# Designing a minibinder against dihydroneopterin aldolase

Our target is bacterial dihydroneopterin aldolase.

Target sequence: MKIDIEGLEFKCIIGILDFERVKKQKVIINLSFEYDFSNDKFIDYSEVVDLIKQTMKKEKFQLIEDAVLYLTELLNQTYEIKNLKLKISKPTILKDCIVSLSN

Starting minibinder sequence: SEEERREREIERISRRIVRLAKLKEEKEGTPEEKAIQRMIDELLRELSRVISGLPKEEKKRVYRKLMRSIIRAKGNINVVYAIARLAKKV

Modelled complex:
């Protein structure tokens, strides 16, 4: 079974600039992963969303790279999943494009 | 059986950790937080001993179930991070 969580959007502290350390910015997170549904081991996607949001808000990452790596490891340890694809976007950092980083 | 007794002990320790993770969230930033964390650390050491004889994948499942219970209960997320580090070292 594959879960796709697309367009997970919220505000958090992220970035290295002085204003970024105090002003929340919108992030957009897209992820997908595979899991074995057949053994009563379903995954509650609302739990996954809550974990991602709480982590981003608590950790206040400076580099998006660190956020991607941290969440990748955390999700793989918390859930029995495989083929986790994770992308974090800062849609407001540049006027003419969306900057995103992926695992 | 021995397996049933171990499972009951895992459940007992896990329930206590979940309760303390909730209390830690309520007391975050207060002096009590440190004492609560010490209790959690002792219970995690006890859990590690109880599961030490289990295969690697069974130990991981115990830690995963515990982390998910804390998340579901809205417990302090730093406890989840600590357990994730333990699960990685298994």
């Amino acid at each position: 079974m594959k879960i796709d969580i697309e367009g997970l959007e919220f505000k958090c502290i992220i970035g290295i600039l002085d204003f970024e350390r105090v002003k929340k910015q919108k992030v957009i997170i897209n992820l997908s992963f595979e899991y074995d549904f057949s053994n009563d081991k379903f995954i509650d996607y609302s739990e996954v969303v809550d974990l991602i949001k709480q982590t981003m808000k608590k950790e206040k990452f400076q580099l998006i790279e660190d956020a991607v790596l941290y969440l990748t490891e955390l999700l793989n340890q918390t859930y029995e999943i495989k083929n986790l694809k994770l992308k974090i976007s800062k849609p407001t950092i540049l006027k003419d494009c969306i900057v995103s980083l992926s695992n | 059986s021995e397996e049933e007794r171990r499972e009951r002990e895992i459940e007992r320790i896990s329930r206590r950790i979940v309760r303390l993770a909730k209390l830690k969230e309520e007391k975050e930033g207060t002096p009590e937080e440190k004492a609560i964390q010490r209790m959690i650390d002792e219970l995690l050491r006890e859990l590690s001993r109880v599961i030490s004889g289990l295969p690697k994948e069974e130990k991981k499942r115990v830690y995963r179930k515990l982390m998910r219970s804390i998340i579901r209960a809205k417990g302090n997320i730093n406890v989840v991070y600590a357990i994730a580090r333990l699960a990685k070292k298994v």

Every structure and binding change here comes from a computational model that assesses predicted interfaces, and none is measured.

## Variant 1

We begin with R to L at position 68, in the binder's third helix, which is predicted to destabilize the complex. The arginine forms a salt bridge with target E47 and lies against target Y79. With leucine, no reliable binding arrangement emerges, perhaps because the side chain is shorter and uncharged. We keep the starting design as the parent sequence.

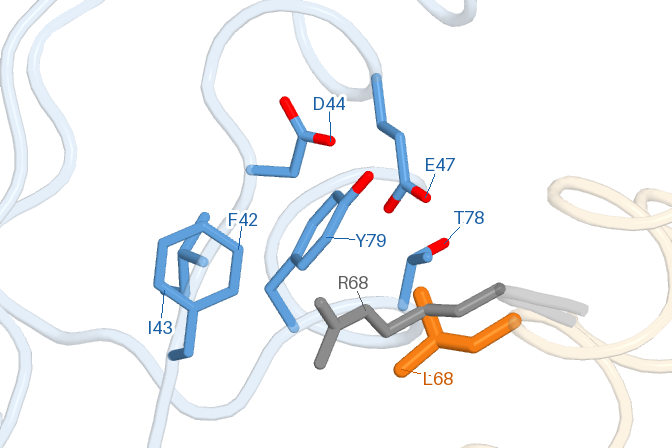
R to L at position 68, with the old side chain in gray, the new one in orange, and target residues including E47 and Y79 in blue. Each close-up shows one of several predicted models, with close polar atoms joined by dashes; the description keeps to bonds found in a majority of the models.

## Variant 2

In helix 4, V to I at position 80 is predicted to be harmless. Both side chains only graze target L51. Elsewhere, binder Y81 picks up target E59 and binder K88 picks up target Q77, but without a net benefit, so valine stays.

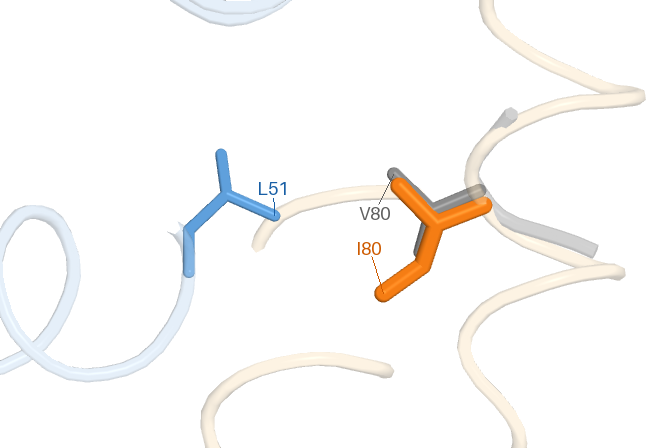
V to I at position 80, beside target L51.

## Variant 3

Now take R to A at position 64, in helix 3. This mutation is predicted to stabilize the complex. Arginine hydrogen-bonds to the backbone of target Q77 and rests on target T78, Y79 and E80, while alanine keeps only T78.

Why would fewer contacts help? Look one turn along, where binder R68 now settles against target T78 and hydrogen-bonds to its backbone. A small residue at 64 may give it room. This variant becomes the parent sequence.

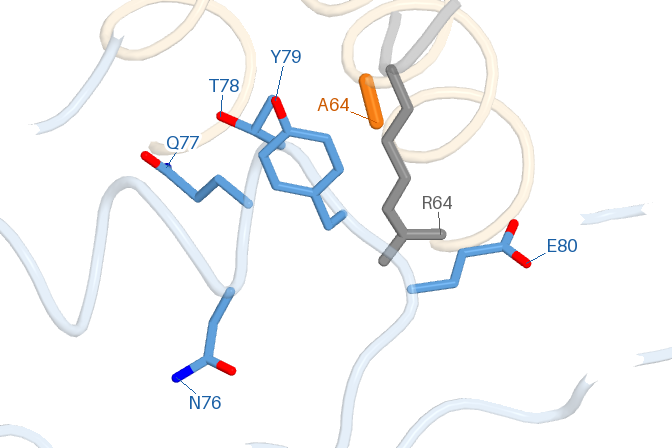
R to A at position 64, near target Q77, T78, Y79 and E80.

## Variant 4

Y to F at position 81, in helix 4, is predicted to be helpful. Tyrosine hydrogen-bonds to target T55. Phenylalanine cannot, but it stays against T55 and also meets target K58, E59, Y70 and L74. Without a hydroxyl to satisfy, the ring presumably sits more comfortably among their nonpolar parts. Although the salt bridge from binder K74 to target D50 disappears, we carry F81 forward.

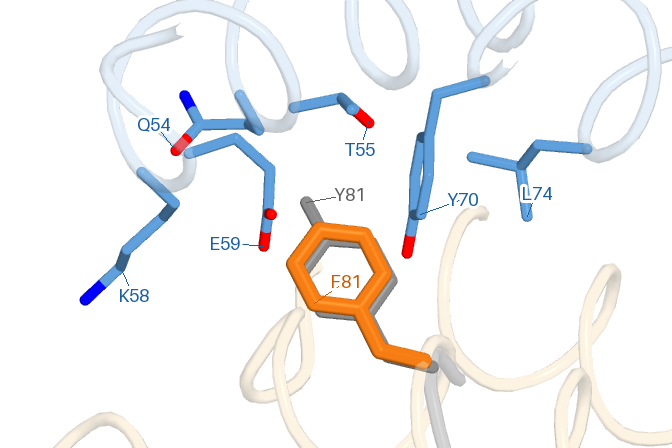
Y to F at position 81, among target T55, K58, E59, Y70 and L74.

## Variant 5

What about I to T at position 77, also in helix 4? It is predicted to destabilize the complex severely. Isoleucine lies against target Q54 and K58, and with threonine the binder has no dependable placement. Those target residues are polar at their tips but have hydrocarbon stems, which a smaller, more polar partner probably covers poorly. We keep isoleucine.

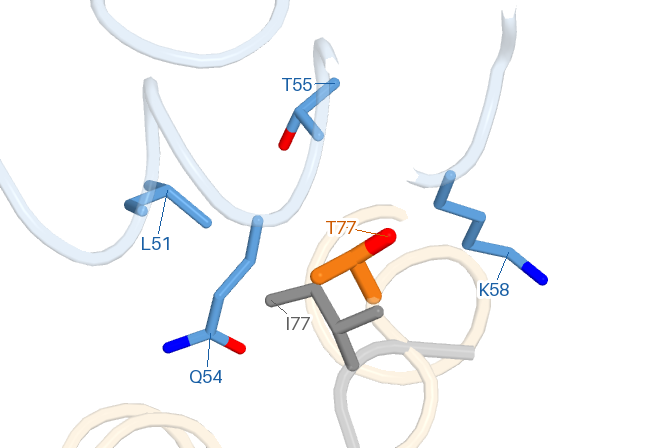
I to T at position 77, facing target L51, Q54, T55 and K58.

## Variant 6

Back in helix 3, I to L at position 71 is predicted to be harmful. Both isomers touch target E47 and L51, but with leucine, binder R72 no longer nestles against E47. Since the size is unchanged, the position of the branch seems to matter. The parent sequence stands.

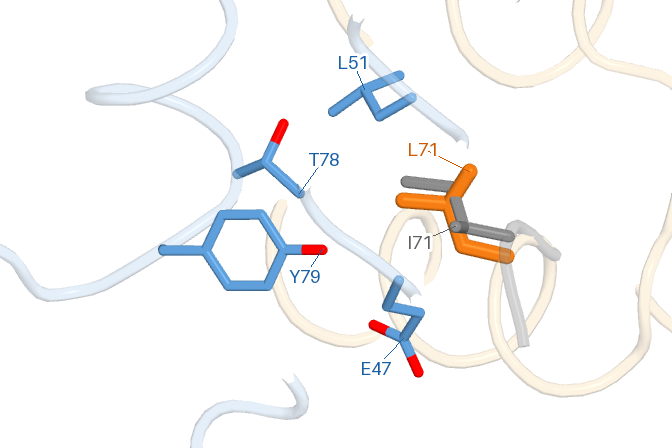
I to L at position 71, next to target E47 and L51.

## Variant 7

Here we have two mutations in helix 3, A to Q at position 64 and M to S at position 67. Together they are predicted to destabilize the complex. Glutamine still touches target T78, but serine hardly reaches it as methionine does. Binder R68 also loses its close fit against T78, and binder A84 its backbone hydrogen bond to target Q77. Gains elsewhere do not compensate. We cannot divide the blame, and neither mutation is kept.

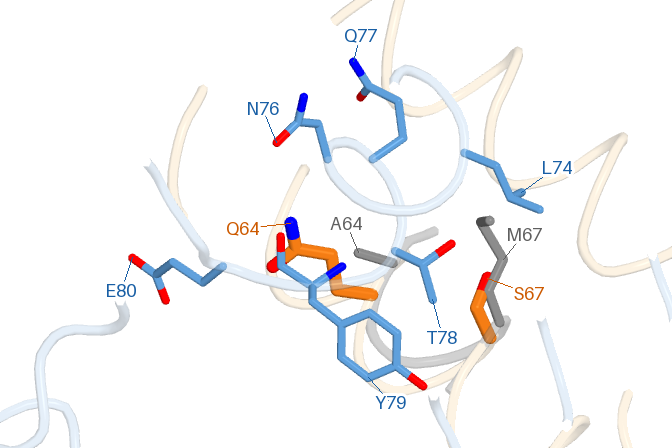
A to Q at position 64 and M to S at position 67, around target Q77 and T78.

## Variant 8

In helix 4, N to D at position 78 with A to F at position 84 is predicted to stabilize the complex. Asparagine only brushes target K58, whereas aspartate forms a salt bridge with it. At 84, a backbone hydrogen bond to target Q77 gives way to a ring resting on target Y70, E73, L74 and Q77. Binder K60 and A87 also engage Q77.

Charge pairing and nonpolar burial are both plausible contributors, and we cannot separate them here. Both mutations enter the parent sequence.

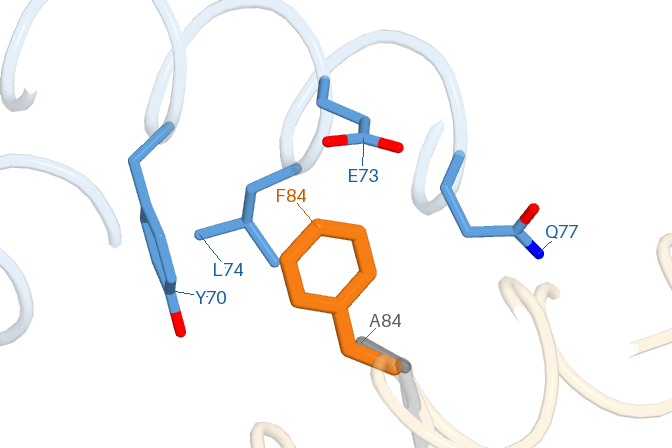
A to F at position 84, against target Y70, E73, L74 and Q77.

## Variant 9

Reversing a charge, R to D at position 85 is predicted to be neutral. Neither residue makes a lasting contact with the target from this spot in helix 4. Binder K88 loses its salt bridge to target E73, which suggests that this pair is dispensable. We stay with arginine.

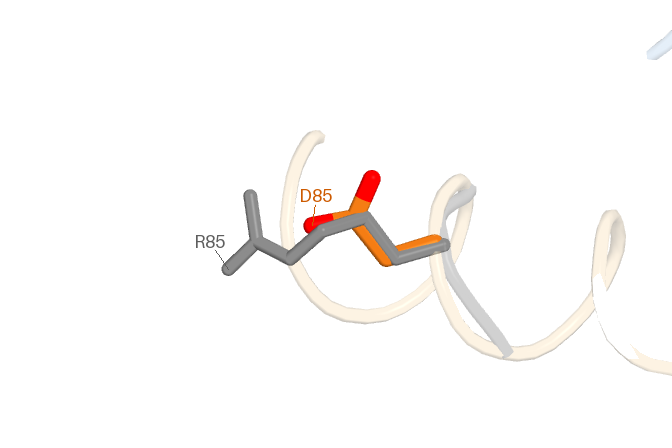
R to D at position 85, with no target residue close enough to show.

## Variant 10

M to L at position 67 is predicted to leave stability about the same. Methionine touches target Q77 and T78. Leucine keeps only T78, while binder F81 gains target E59 and Y70. Either hydrophobic side chain appears to serve, and the parent sequence retains methionine.

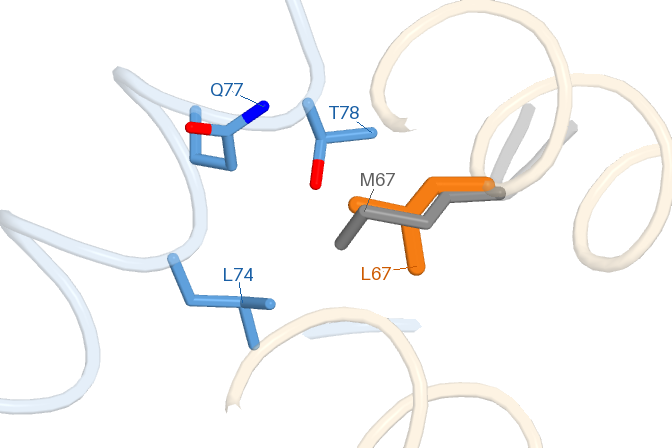
M to L at position 67, near target L74, Q77 and T78.

## Variant 11

Next come K to R at position 22, in helix 1, and Y to L at position 63, in helix 3. The pair is predicted to be harmless. Position 22 has no persistent target contact with either residue, and position 63 only skims target Q77 before and after. Neither mutation is adopted.

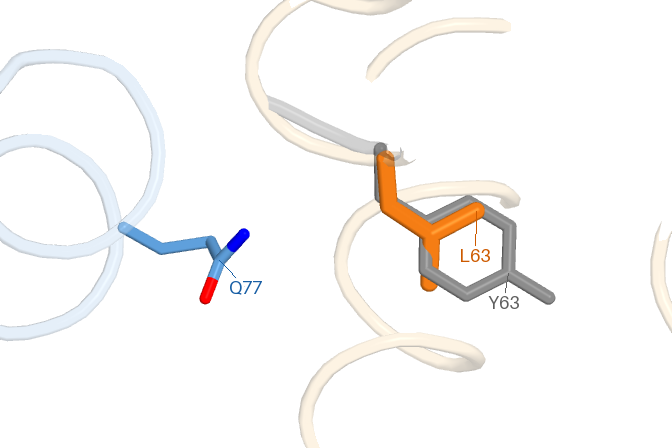
Y to L at position 63, beside target Q77.

## Variant 12

Combining R to L at position 61, in helix 3, with F to S at position 81 is predicted to be very harmful. Position 61 gives up only a glancing contact with target E80. At 81, the ring against target T55 is replaced by a serine that scarcely reaches target E59 and Y70. The missing ring is the likelier cause, though the mutations come together. We discard both.

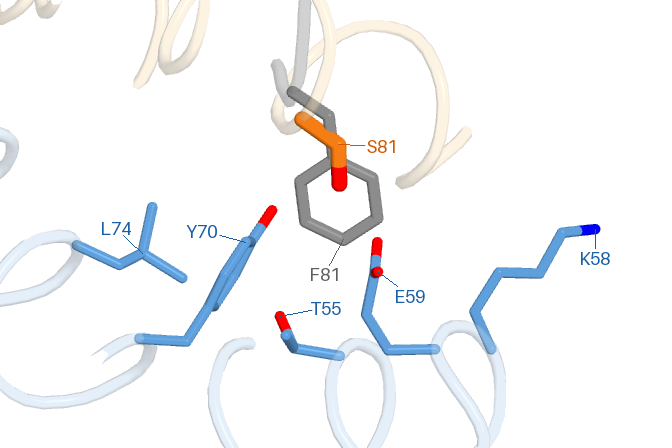
F to S at position 81, with target T55, E59, Y70 and L74 nearby.

## Variant 13

Near the end of helix 4, A to W at position 87 is predicted to destabilize the complex greatly. Tryptophan touches target Q77, as alanine does. However, binder K60 loses its backbone hydrogen bond to Q77, and binder A64 leaves target T78. The bulky ring may be prying helix 3 away from the target. Alanine remains.

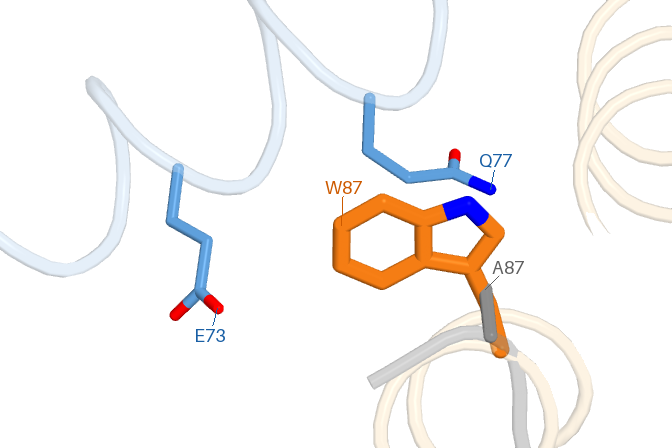
A to W at position 87, near target E73 and Q77.

## Variant 14

Suppose we restore the original residue, with A to R at position 64. This is predicted to be strongly harmful. Arginine recovers its hydrogen bond to the backbone of target Q77 and its contacts with target Y79 and E80. But binder K60 and A87 lose their hold on Q77, and binder R68 loses its hydrogen bond to target T78. As in variant 3, a long side chain here seems to gain contacts at its neighbors' expense. We keep alanine.

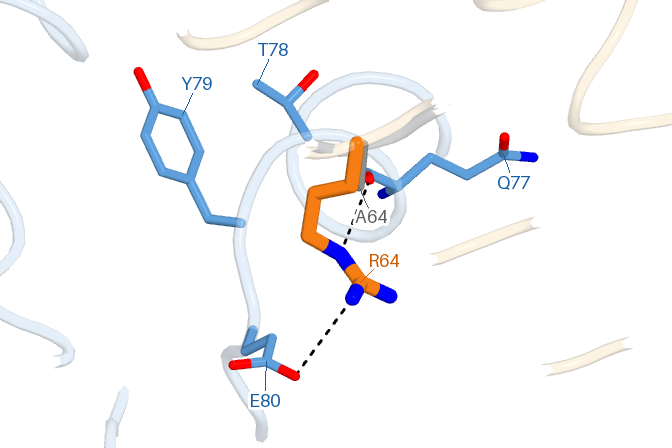
A to R at position 64, alongside target Q77, T78, Y79 and E80.

## Variant 15

R to N at position 72, in helix 3, together with F to K at position 84, is predicted to destabilize the complex sharply. Asparagine trades the salt bridge with target E47 for a hydrogen bond. Lysine touches the same target residues as phenylalanine and adds a salt bridge to target E73, yet binder K60, M67 and A87 all lose contacts with target Q77.

A charged chain may be a poor substitute for a ring beside target Y70 and L74, but position 72 could also be responsible. Both mutations are dropped.

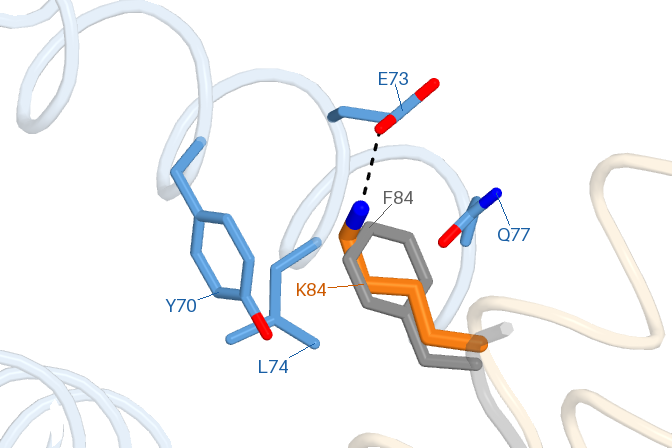
F to K at position 84, among target Y70, E73, L74 and Q77.

## Variant 16

In helix 3, K to S at position 60 is predicted to be harmful. The backbone hydrogen bond to target Q77 goes, leaving only a faint contact. Serine has the same backbone atoms, so the explanation is probably indirect, perhaps its weaker tendency to form a helix. Lysine stays.

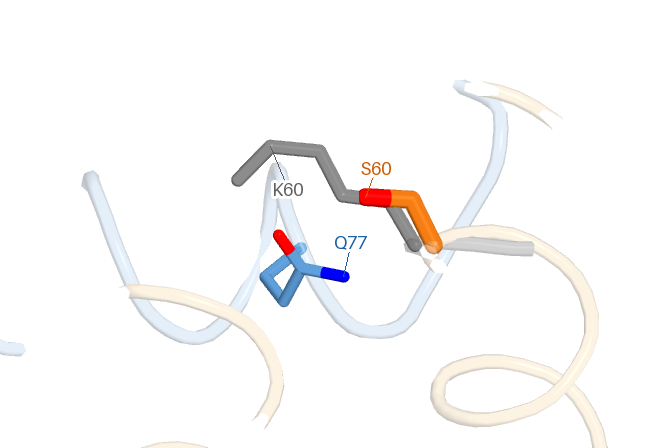
K to S at position 60, next to target Q77.

## Variant 17

With R to S at position 68, the mutation is predicted to destabilize the complex substantially. Arginine hydrogen-bonds to the backbone of target T78 and lies along T78 and Y79. Serine hardly reaches either, and binder A64 also loses T78. Taken with the leucine in variant 1, this suggests that the site needs both length and a polar tip. We retain arginine.

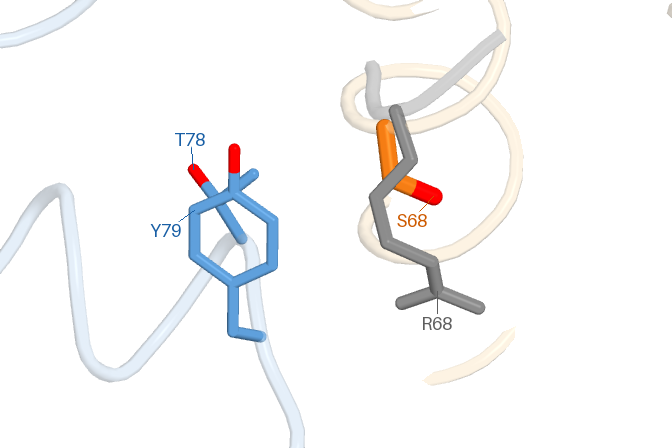
R to S at position 68, facing target T78 and Y79.

## Variant 18

Pairing R to S at position 68 with R to M at position 72 is predicted to be very harmful. The losses around target T78 and Y79 recur, and methionine gives up the salt bridge with target E47, keeping only a slight contact. Because S68 is so costly alone, we learn little about position 72. The parent sequence is unchanged.

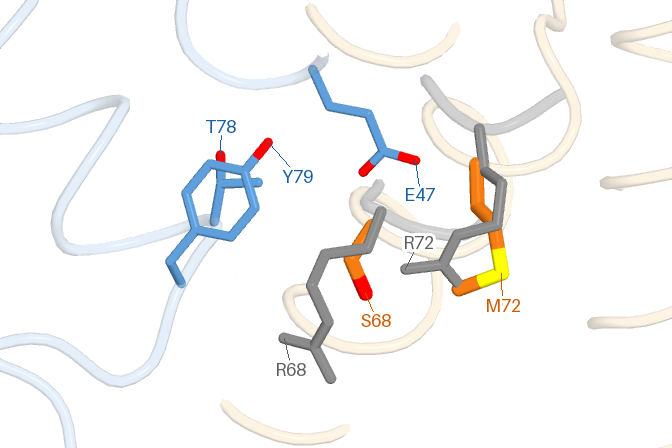
R to S at position 68 and R to M at position 72, near target E47, T78 and Y79.

## Variant 19

D to Y at position 78 is predicted to be harmless. Tyrosine leans on target K58 in place of the salt bridge, and binder F81 regains target E59. Apparently this lysine can be met through either its charge or its hydrocarbon stem. With no advantage to tyrosine, aspartate stays.

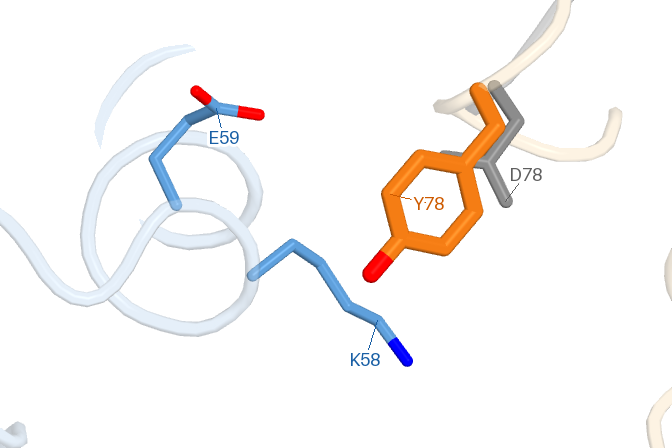
D to Y at position 78, beside target K58 and E59.

## What this target wants

The best design is variant 8, with R to A at position 64, N to D at position 78, Y to F at position 81 and A to F at position 84. It is predicted to form a far more stable complex than the starting design, with an interface modelled with confidence.

Final sequence: SEEERREREIERISRRIVRLAKLKEEKEGTPEEKAIQRMIDELLRELSRVISGLPKEEKKRVYAKLMRSIIRAKGNIDVVFAIFRLAKKV

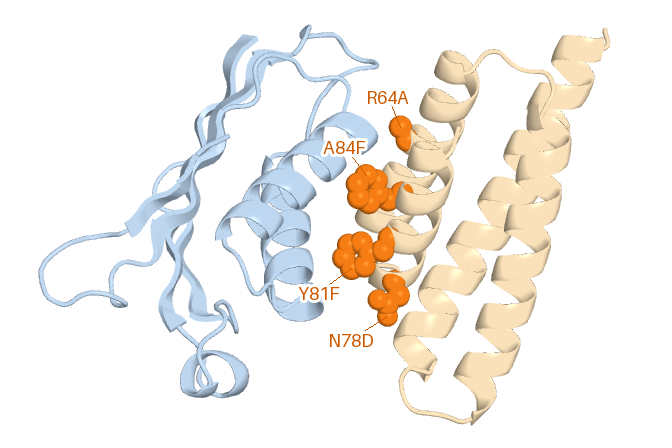
The final complex, with the target in pale blue, the binder in pale orange and the side chains that differ from the start as orange spheres.

So what do the predictions favor? On binder helix 4, they favor isoleucine at 77 against target Q54, phenylalanine at 81 against target T55, and probably phenylalanine at 84 over target Y70 and L74, though that ring is never tested alone. Position 78 accepts aspartate or tyrosine opposite target K58.

On helix 3, they favor arginine at 68 reaching target T78 and Y79, isoleucine at 71 against target E47 and L51, and lysine over serine at 60. Position 67 takes methionine or leucine. Arginine at 72 pairs with target E47, although its own contribution is not isolated.

Around target Q77 and T78, the predictions favor alanine at binder positions 64 and 87. They argue against adding bulk there, against shortening R68, and against putting small polar residues at binder 77 or, most likely, 81. On this surface, an extra contact seems worth having only if the neighboring residues can keep a close fit.